Reading a minibinder interface on a winged helix domain

The target is a winged helix-turn-helix domain-containing protein from Pseudomonadota, and the sequence used here may be just one domain of it. The site is a largely hydrophobic surface of helices and loops, with polar side chains along its edges. Our binder is a 91-residue minibinder.

Target sequence: MPNASYQPSMALREHMLNGERVSLLEAMLLFGVQNPNAEFDRIKKDGFLIKSDRVPMAKILRRINEYAVCKPPEQLPIREIQMTEYWISR

Starting binder: ETQAERVLRALKEGKPPYPGVSPFPAKGPGSARKMIEIFRRYRRGEISLEEAKRLLREARKDDPYFDADKYVEGLSSFSDESIEVMIQALQ

Backbone model:
Amino acid sequence: MPNASYQPSMALREHMLNGERVSLLEAMLLFGVQNPNAEFDRIKKDGFLIKSDRVPMAKILRRINEYAVCKPPEQLPIREIQMTEYWISR
Amino acid sequence: ETQAERVLRALKEGKPPYPGVSPFPAKGPGSARKMIEIFRRYRRGEISLEEAKRLLREARKDDPYFDADKYVEGLSSFSDESIEVMIQALQ
């Protein structure tokens, strides 16, 4: 199996265990997780508490822009459109 | 270094994080945009779910780990407004 060492679900979990917040979009775009909600369910089943908050998409797009080429669209209300971000609570 | 740290660093540098690895955005934002546009055609009723999955599998035919069922399920969590923002942001 070429490159069996990369596991998107493990990378997502490592990121969240390091205290980082993540949206569904970031899980898919940055780490390659295809169904992030299924991964959150597995994390919960392993005994972790996942918290969430609704945030403007502008916050999420700015965070993505640090790691991937993207441009927040000027003609869409990205400060009003919201998306949920998730993190592992201590 | 964790896998997460390595992947994020590789994205900043514009190169693969591992030899032969192509995580979802590793083929570039244009590839991610194309796949989300296929899903939008399905959401608009322009193509069936089966046709959307076929097109997604064709776009990712070189990825043995790609699962169109999971990908569609993941994208089904987004609103139509979020999908429009995503497509425009991934120029």

All structures and binding changes here are computational predictions, unconfirmed by measurement.

In the starting model, the binder's first helix lies against target Tyr6, Ala11, Glu14, His15, Leu30, Phe31 and Tyr67. Its fourth helix and nearby loops cover target Leu24, Leu25 and Met28 and hydrogen-bond to Gln34, Asn35 and Asn37. Its fifth helix meets target Met57, Pro73, Leu76 and Ile78. Mutations always refer to the binder, and each variant is built on and compared with the current lead, initially the starting design.

Problem: Should Q3W+A4Y+G74N+V85M go into the affinity-maturation round?

Solution: No, it is predicted to undermine binding severely. In the lead, binder Gln3 and Ala4 sit against target Ala11 and Glu14, Gly74 grazes Met28, and Val85 nestles among Met57, Pro73, Leu76 and Ile78. The variant cannot be placed reliably on the target, so its contacts are unknown. Every replacement is larger, which suggests crowding, but no single mutation can be blamed.

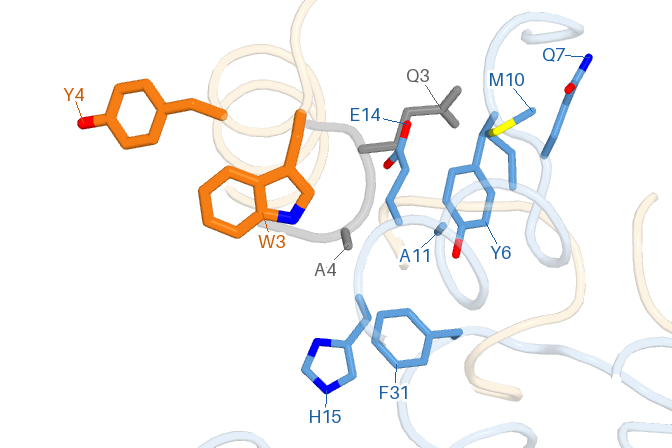
Q3W and A4Y laid onto the earlier pose near target Ala11, Glu14 and His15, with old side chains gray, new ones orange and target residues blue. Throughout, dashed lines are the polar contacts of just the one model drawn; some don't hold up in repeat predictions, and the text doesn't count them.

Problem: Would G74F likely compromise the binder's hold on the target?

Solution: Yes, the predicted hold is far weaker. Binder Gly74 only skims target Met28 and the stretch from Gln34 to Pro36. Phenylalanine reaches Leu24 and Met28, but binder Glu73 loses its hydrogen bond to target Asn35 and binder Leu75 comes off Met28. The ring probably wedges apart surfaces that glycine lets lie close.

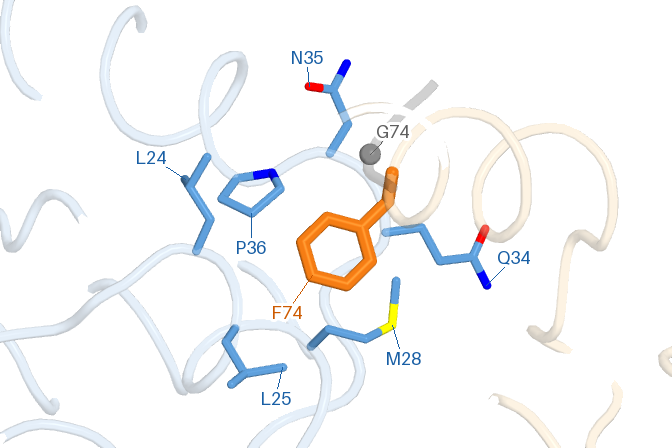
G74F with target Leu24, Met28 and Asn35.

Problem: Does Q3N undermine what the current lead already does well?

Solution: No, it builds on it, with better predicted binding. Binder Gln3 touches target Tyr6 and Ala11 and hydrogen-bonds to the backbone of Gln7. Asn3 gives up Tyr6 and Gln7, keeps Ala11 and its own backbone bond to Glu14, and adds a side-chain hydrogen bond to Glu14. The shorter amide seems well placed for that carboxylate. This variant becomes the current lead.

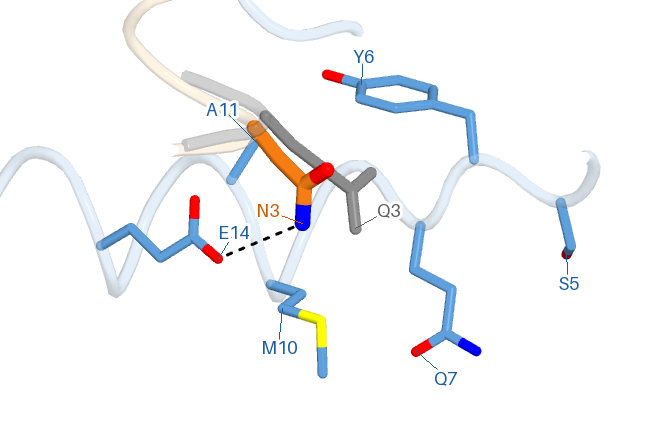
Q3N with target Tyr6, Gln7, Ala11 and Glu14.

Problem: How does F78Y alter the way the binder recognises the target?

Solution: Predicted recognition worsens. Binder Phe78 rests among target Leu24, Leu25, Met28 and Met83, whereas Tyr78 keeps only Leu24 and meets Asn37. The binder's fifth helix picks up contacts, but its Glu73 parts from target Asn35. A hydroxyl is costly to bury without a partner, which may push the ring out of this greasy patch.

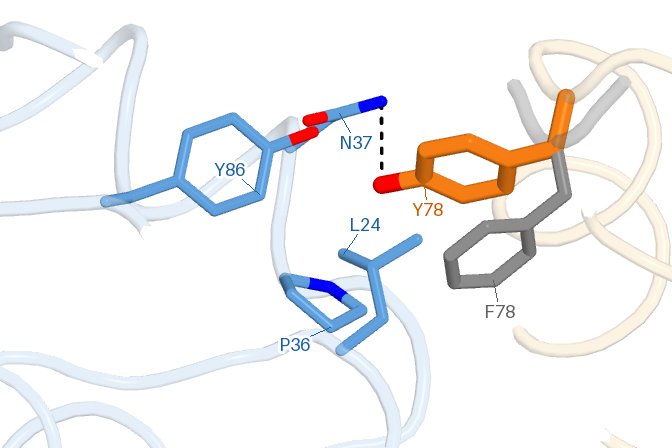
F78Y with target Leu24 and Asn37, the old binder laid onto the new pose.

Problem: In plain terms, does V21S help or harm binding?

Solution: Neither, really, according to the prediction. Binder Val21, in a loop, leans on target Tyr6, while serine makes no lasting contact. That hydrophobic touch appears dispensable, and the lead keeps valine.

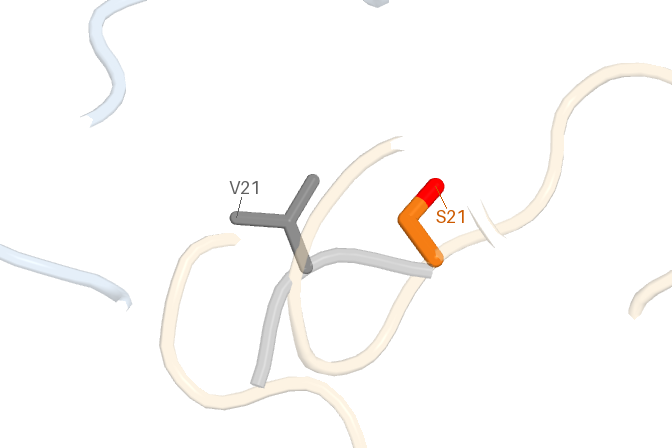
V21S, the old binder laid onto the new pose, with no target residue close enough to draw.

Problem: True or false: L8Y+K12E+Y18L+Q88S strengthens binding.

Solution: False; computed binding is essentially unchanged. Binder Leu8 touches target Leu30, Phe31 and Tyr67; tyrosine keeps only Tyr67 but hydrogen-bonds to His15. Position 12 lets go of target Tyr67, position 18 leaves Asn3 and Tyr6, and position 88 keeps Pro73 but loses Leu76. The binder's Asn3 also trades its side-chain bond to target Glu14 for one to the Gln7 backbone. Gains and losses may cancel, and the lead stays as it is.

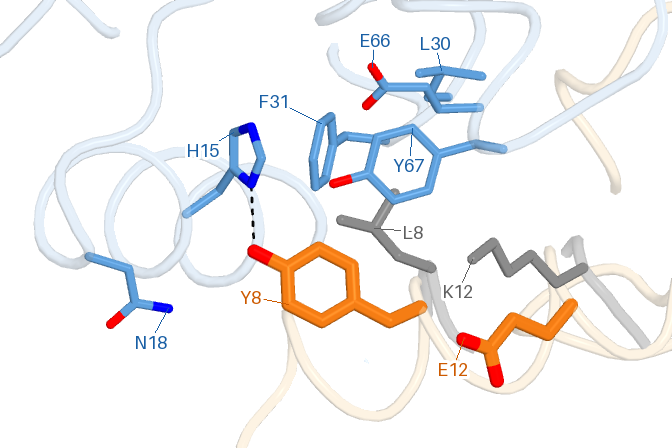
L8Y and K12E with target His15, Leu30, Phe31 and Tyr67.

Problem: Does K70S belong in the affinity-maturation round?

Solution: Yes, it boosts predicted binding. Both lysine and serine at this fourth-helix position merely brush target Gln34 and Asn35, so the contacts do not explain the gain. Removing a long, charged side chain from the rim may play a part. The variant takes over as the current lead.

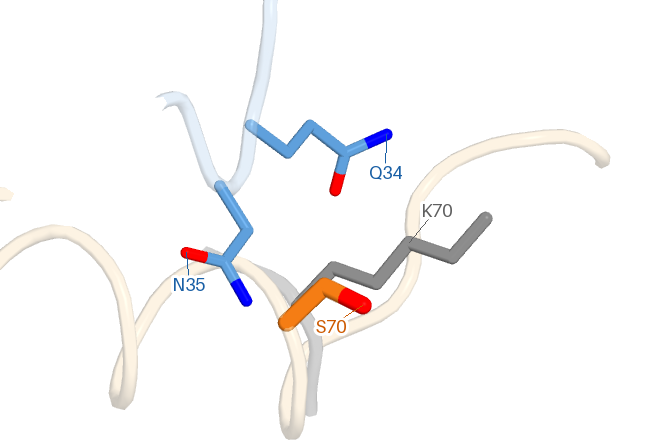
K70S with target Gln34 and Asn35.

Problem: Is E73K likely to loosen the binder's hold?

Solution: Unlikely; the modelled hold stays about the same. Binder Glu73 lies against target Asn35 and hydrogen-bonds to it, while lysine hardly reaches it. An exposed hydrogen bond competes with water, so this one may be worth little. The lead keeps glutamate.

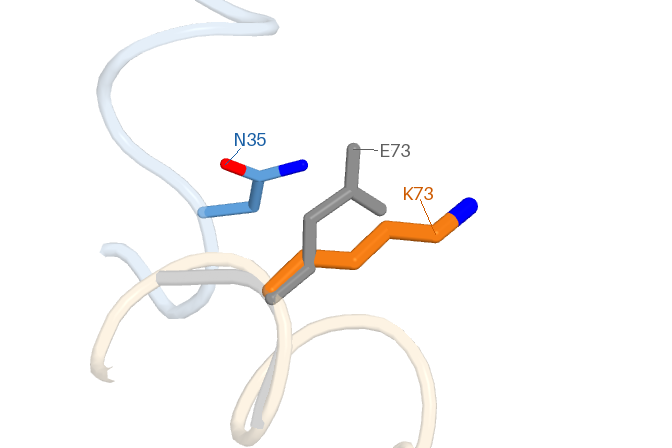
E73K with target Asn35.

Problem: Does Q88F undermine the current lead's strengths?

Solution: Yes, it is predicted to weaken binding. Binder Gln88, on the fifth helix, lies against target Pro73 and Leu76; phenylalanine moves to Pro72 and Pro73. Although new contacts form elsewhere, the backbones of binder Tyr65 and Asp67 lose their hydrogen bonds to target Gln34. Aromatic rings often pair well with proline, but this one may shift the whole binder.

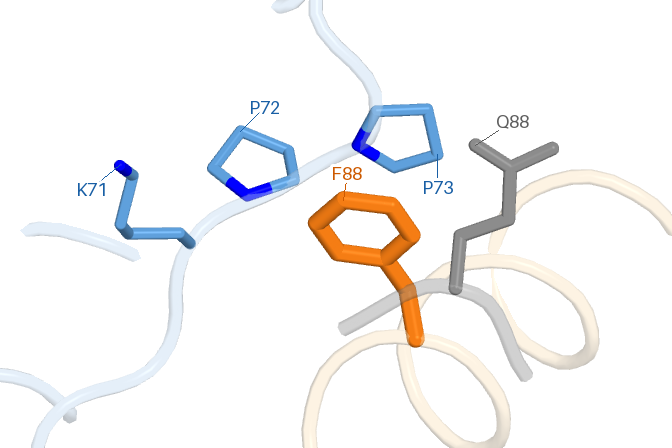
Q88F with target Pro72 and Pro73, the old binder laid onto the new pose.

Problem: What does Y71L do to recognition of the target?

Solution: Predicted recognition is about unchanged. Binder Tyr71 rests on target Met28, whereas leucine only grazes Met28 and Gln34; elsewhere, binder Lys12 meets target Tyr67. With binder Leu75 and Phe78 also covering Met28, the ring may be redundant. Tyrosine stays in the lead.

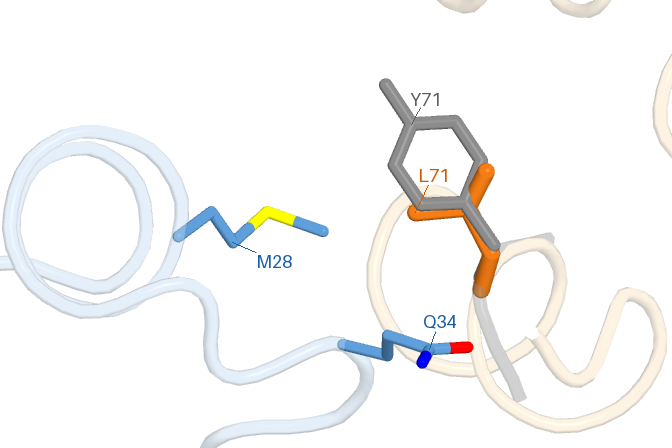
Y71L with target Met28 and Gln34.

Problem: Put plainly, does V7I+Y18I+F66L+A89E help or harm?

Solution: It harms predicted binding badly. In the lead, binder Val7 and Tyr18 touch target Tyr6, Phe66 skims Gln34, and Ala89 sits against Leu61 while pairing backbone to backbone with Lys71. The variant has no dependable bound structure. A charge beside Leu61 is a plausible culprit, but the mutations cannot be separated.

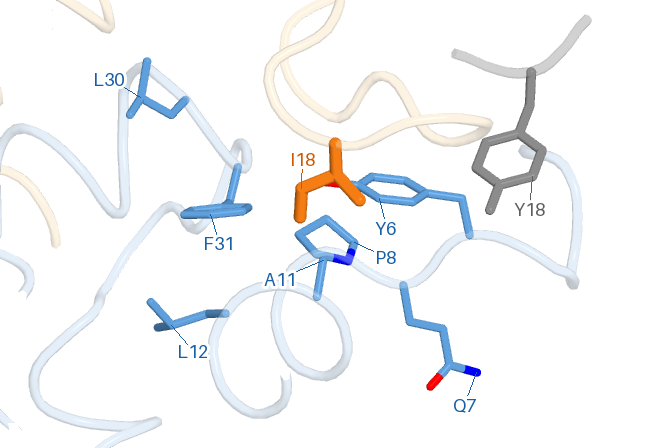
Y18I laid onto the earlier pose, with target Tyr6, Pro8 and Phe31.

Problem: True or false: S70Q strengthens binding.

Solution: False; predicted binding hardly moves. Binder Ser70 is at the fringe of target Gln34 and Asn35. Glutamine reaches Asn35 and hydrogen-bonds to it, but binder Glu73 loses its own bond there, so one partner seems simply to replace another. Serine stays, though glutamine's equal showing suggests that small size is not the whole story here.

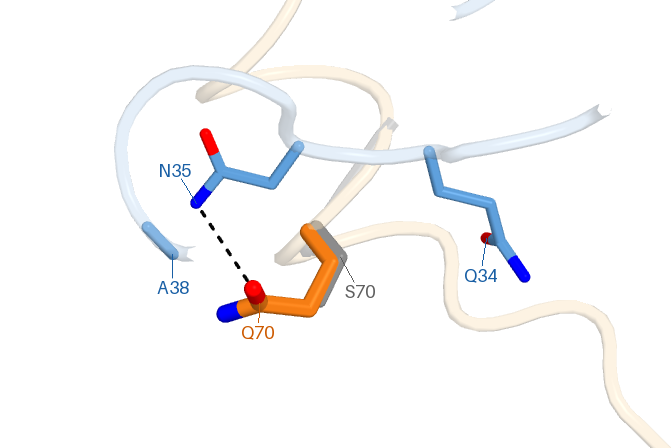
S70Q with target Gln34 and Asn35.

Problem: Should A4V be taken into affinity maturation?

Solution: No, predicted binding falls sharply. Binder Ala4 fits against target Ala11 and His15, with its backbone hydrogen-bonded to Glu14. Valine touches His15 and Phe31 but loses Ala11 and that bond, and binder Leu8 comes away from target Phe31. The branched side chain probably props the first helix off the surface, consistent with the poor showing of the variant containing A4Y.

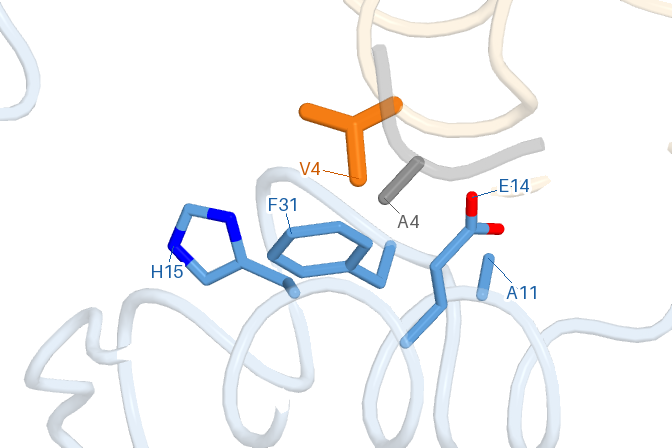
A4V with target Ala11, Glu14, His15 and Phe31.

Problem: Would V85L compromise the binder's grip?

Solution: Yes, the computed grip is much weaker. Binder Val85 sits among target Met57, Pro73, Leu76 and Ile78. Leucine keeps Met57 and Leu76 and reaches Ile81, but loses Pro73 and Ile78, while binder Ser82 leaves Met57. Both side chains are hydrophobic, so shape is the likely issue, which also fits the earlier variant containing V85M.

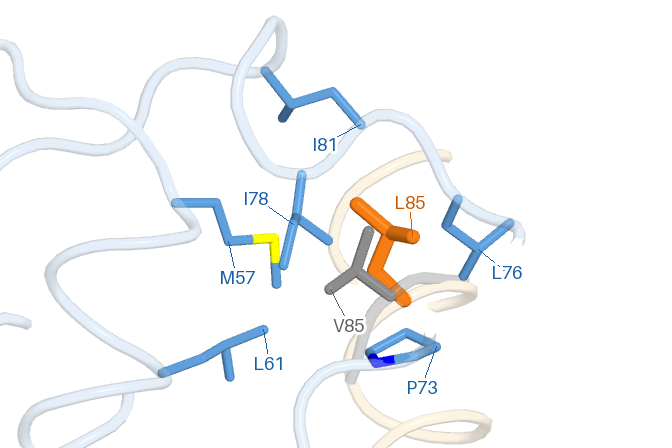
V85L with target Met57, Pro73, Leu76, Ile78 and Ile81.

Problem: Does P23R+G30E+E73K+S82Q undercut what the current lead does well?

Solution: No, it builds on it, improving predicted binding. Binder Ser82 touches target Met57; glutamine keeps that, adds Met83 and hydrogen-bonds to the backbone of the target's Gln82. Binder Arg23 gives up proline's contacts with target Tyr6 and Phe31, position 30 stays clear of the target, and Lys73 drops the bond to Asn35. S82Q is a tempting explanation, but only E73K has been tried alone, to little effect, so credit stays with the group. All four mutations enter the current lead.

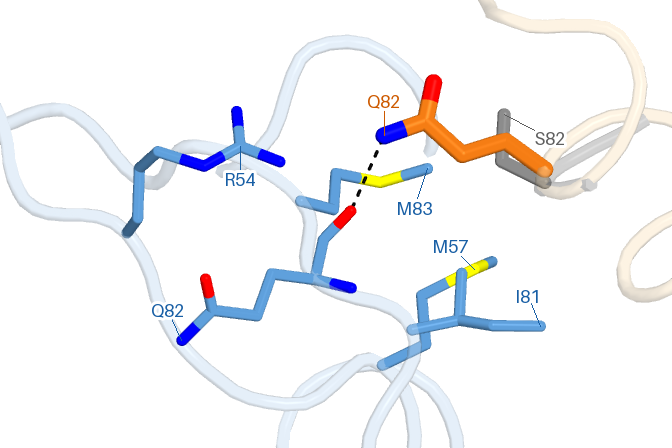
S82Q with target Met57, Gln82 and Met83.

Problem: How does P25F change recognition of the target?

Solution: Recognition is predicted to stay about level. Binder Pro25, in a loop, lies against target Leu30, Phe31 and Gly32, while phenylalanine just skims Leu29 and Gly32. The fifth helix also sheds some contacts and gains one with target Pro77. The contacts do not explain why this costs so little. Proline is retained.

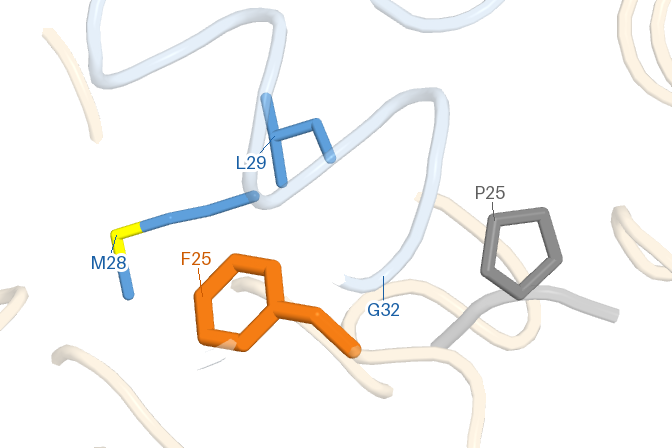
P25F with target Met28, Leu29 and Gly32, the old binder laid onto the new pose.

The best design overall carries Q3N+P23R+G30E+K70S+E73K+S82Q. It is predicted to bind far better than the start, and its interface is modelled with confidence.

Final binder: ETNAERVLRALKEGKPPYPGVSRFPAKGPESARKMIEIFRRYRRGEISLEEAKRLLREARKDDPYFDADSYVKGLSSFSDEQIEVMIQALQ

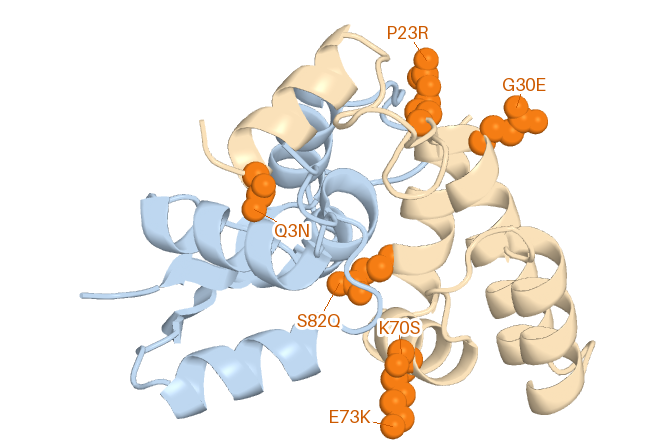
The final complex, target pale blue and binder pale orange, with side chains that differ from the start as orange spheres.

So what does this target want? The predictions favor closely fitted side chains at the binder's main anchors: alanine at 4 against target Ala11 and His15, glycine at 74 near Met28, phenylalanine at 78 among Leu24, Leu25, Met28 and Met83, and valine at 85 between Met57 and the Pro73 loop. Ala89 and the backbone bonds to target Gln34 and Lys71 also look worth preserving, though the evidence is indirect.

Around those anchors, the predictions favor neutral polar residues on the binder: asparagine at 3 for target Glu14, serine or glutamine at 70, glutamine at 88 and, less certainly, glutamine at 82. Positions 21, 25, 71 and 73 tolerate the replacements tried. What they disfavor is extra bulk at 4, 74 or 85, a hydroxyl on the ring at 78, and an aromatic ring at 88.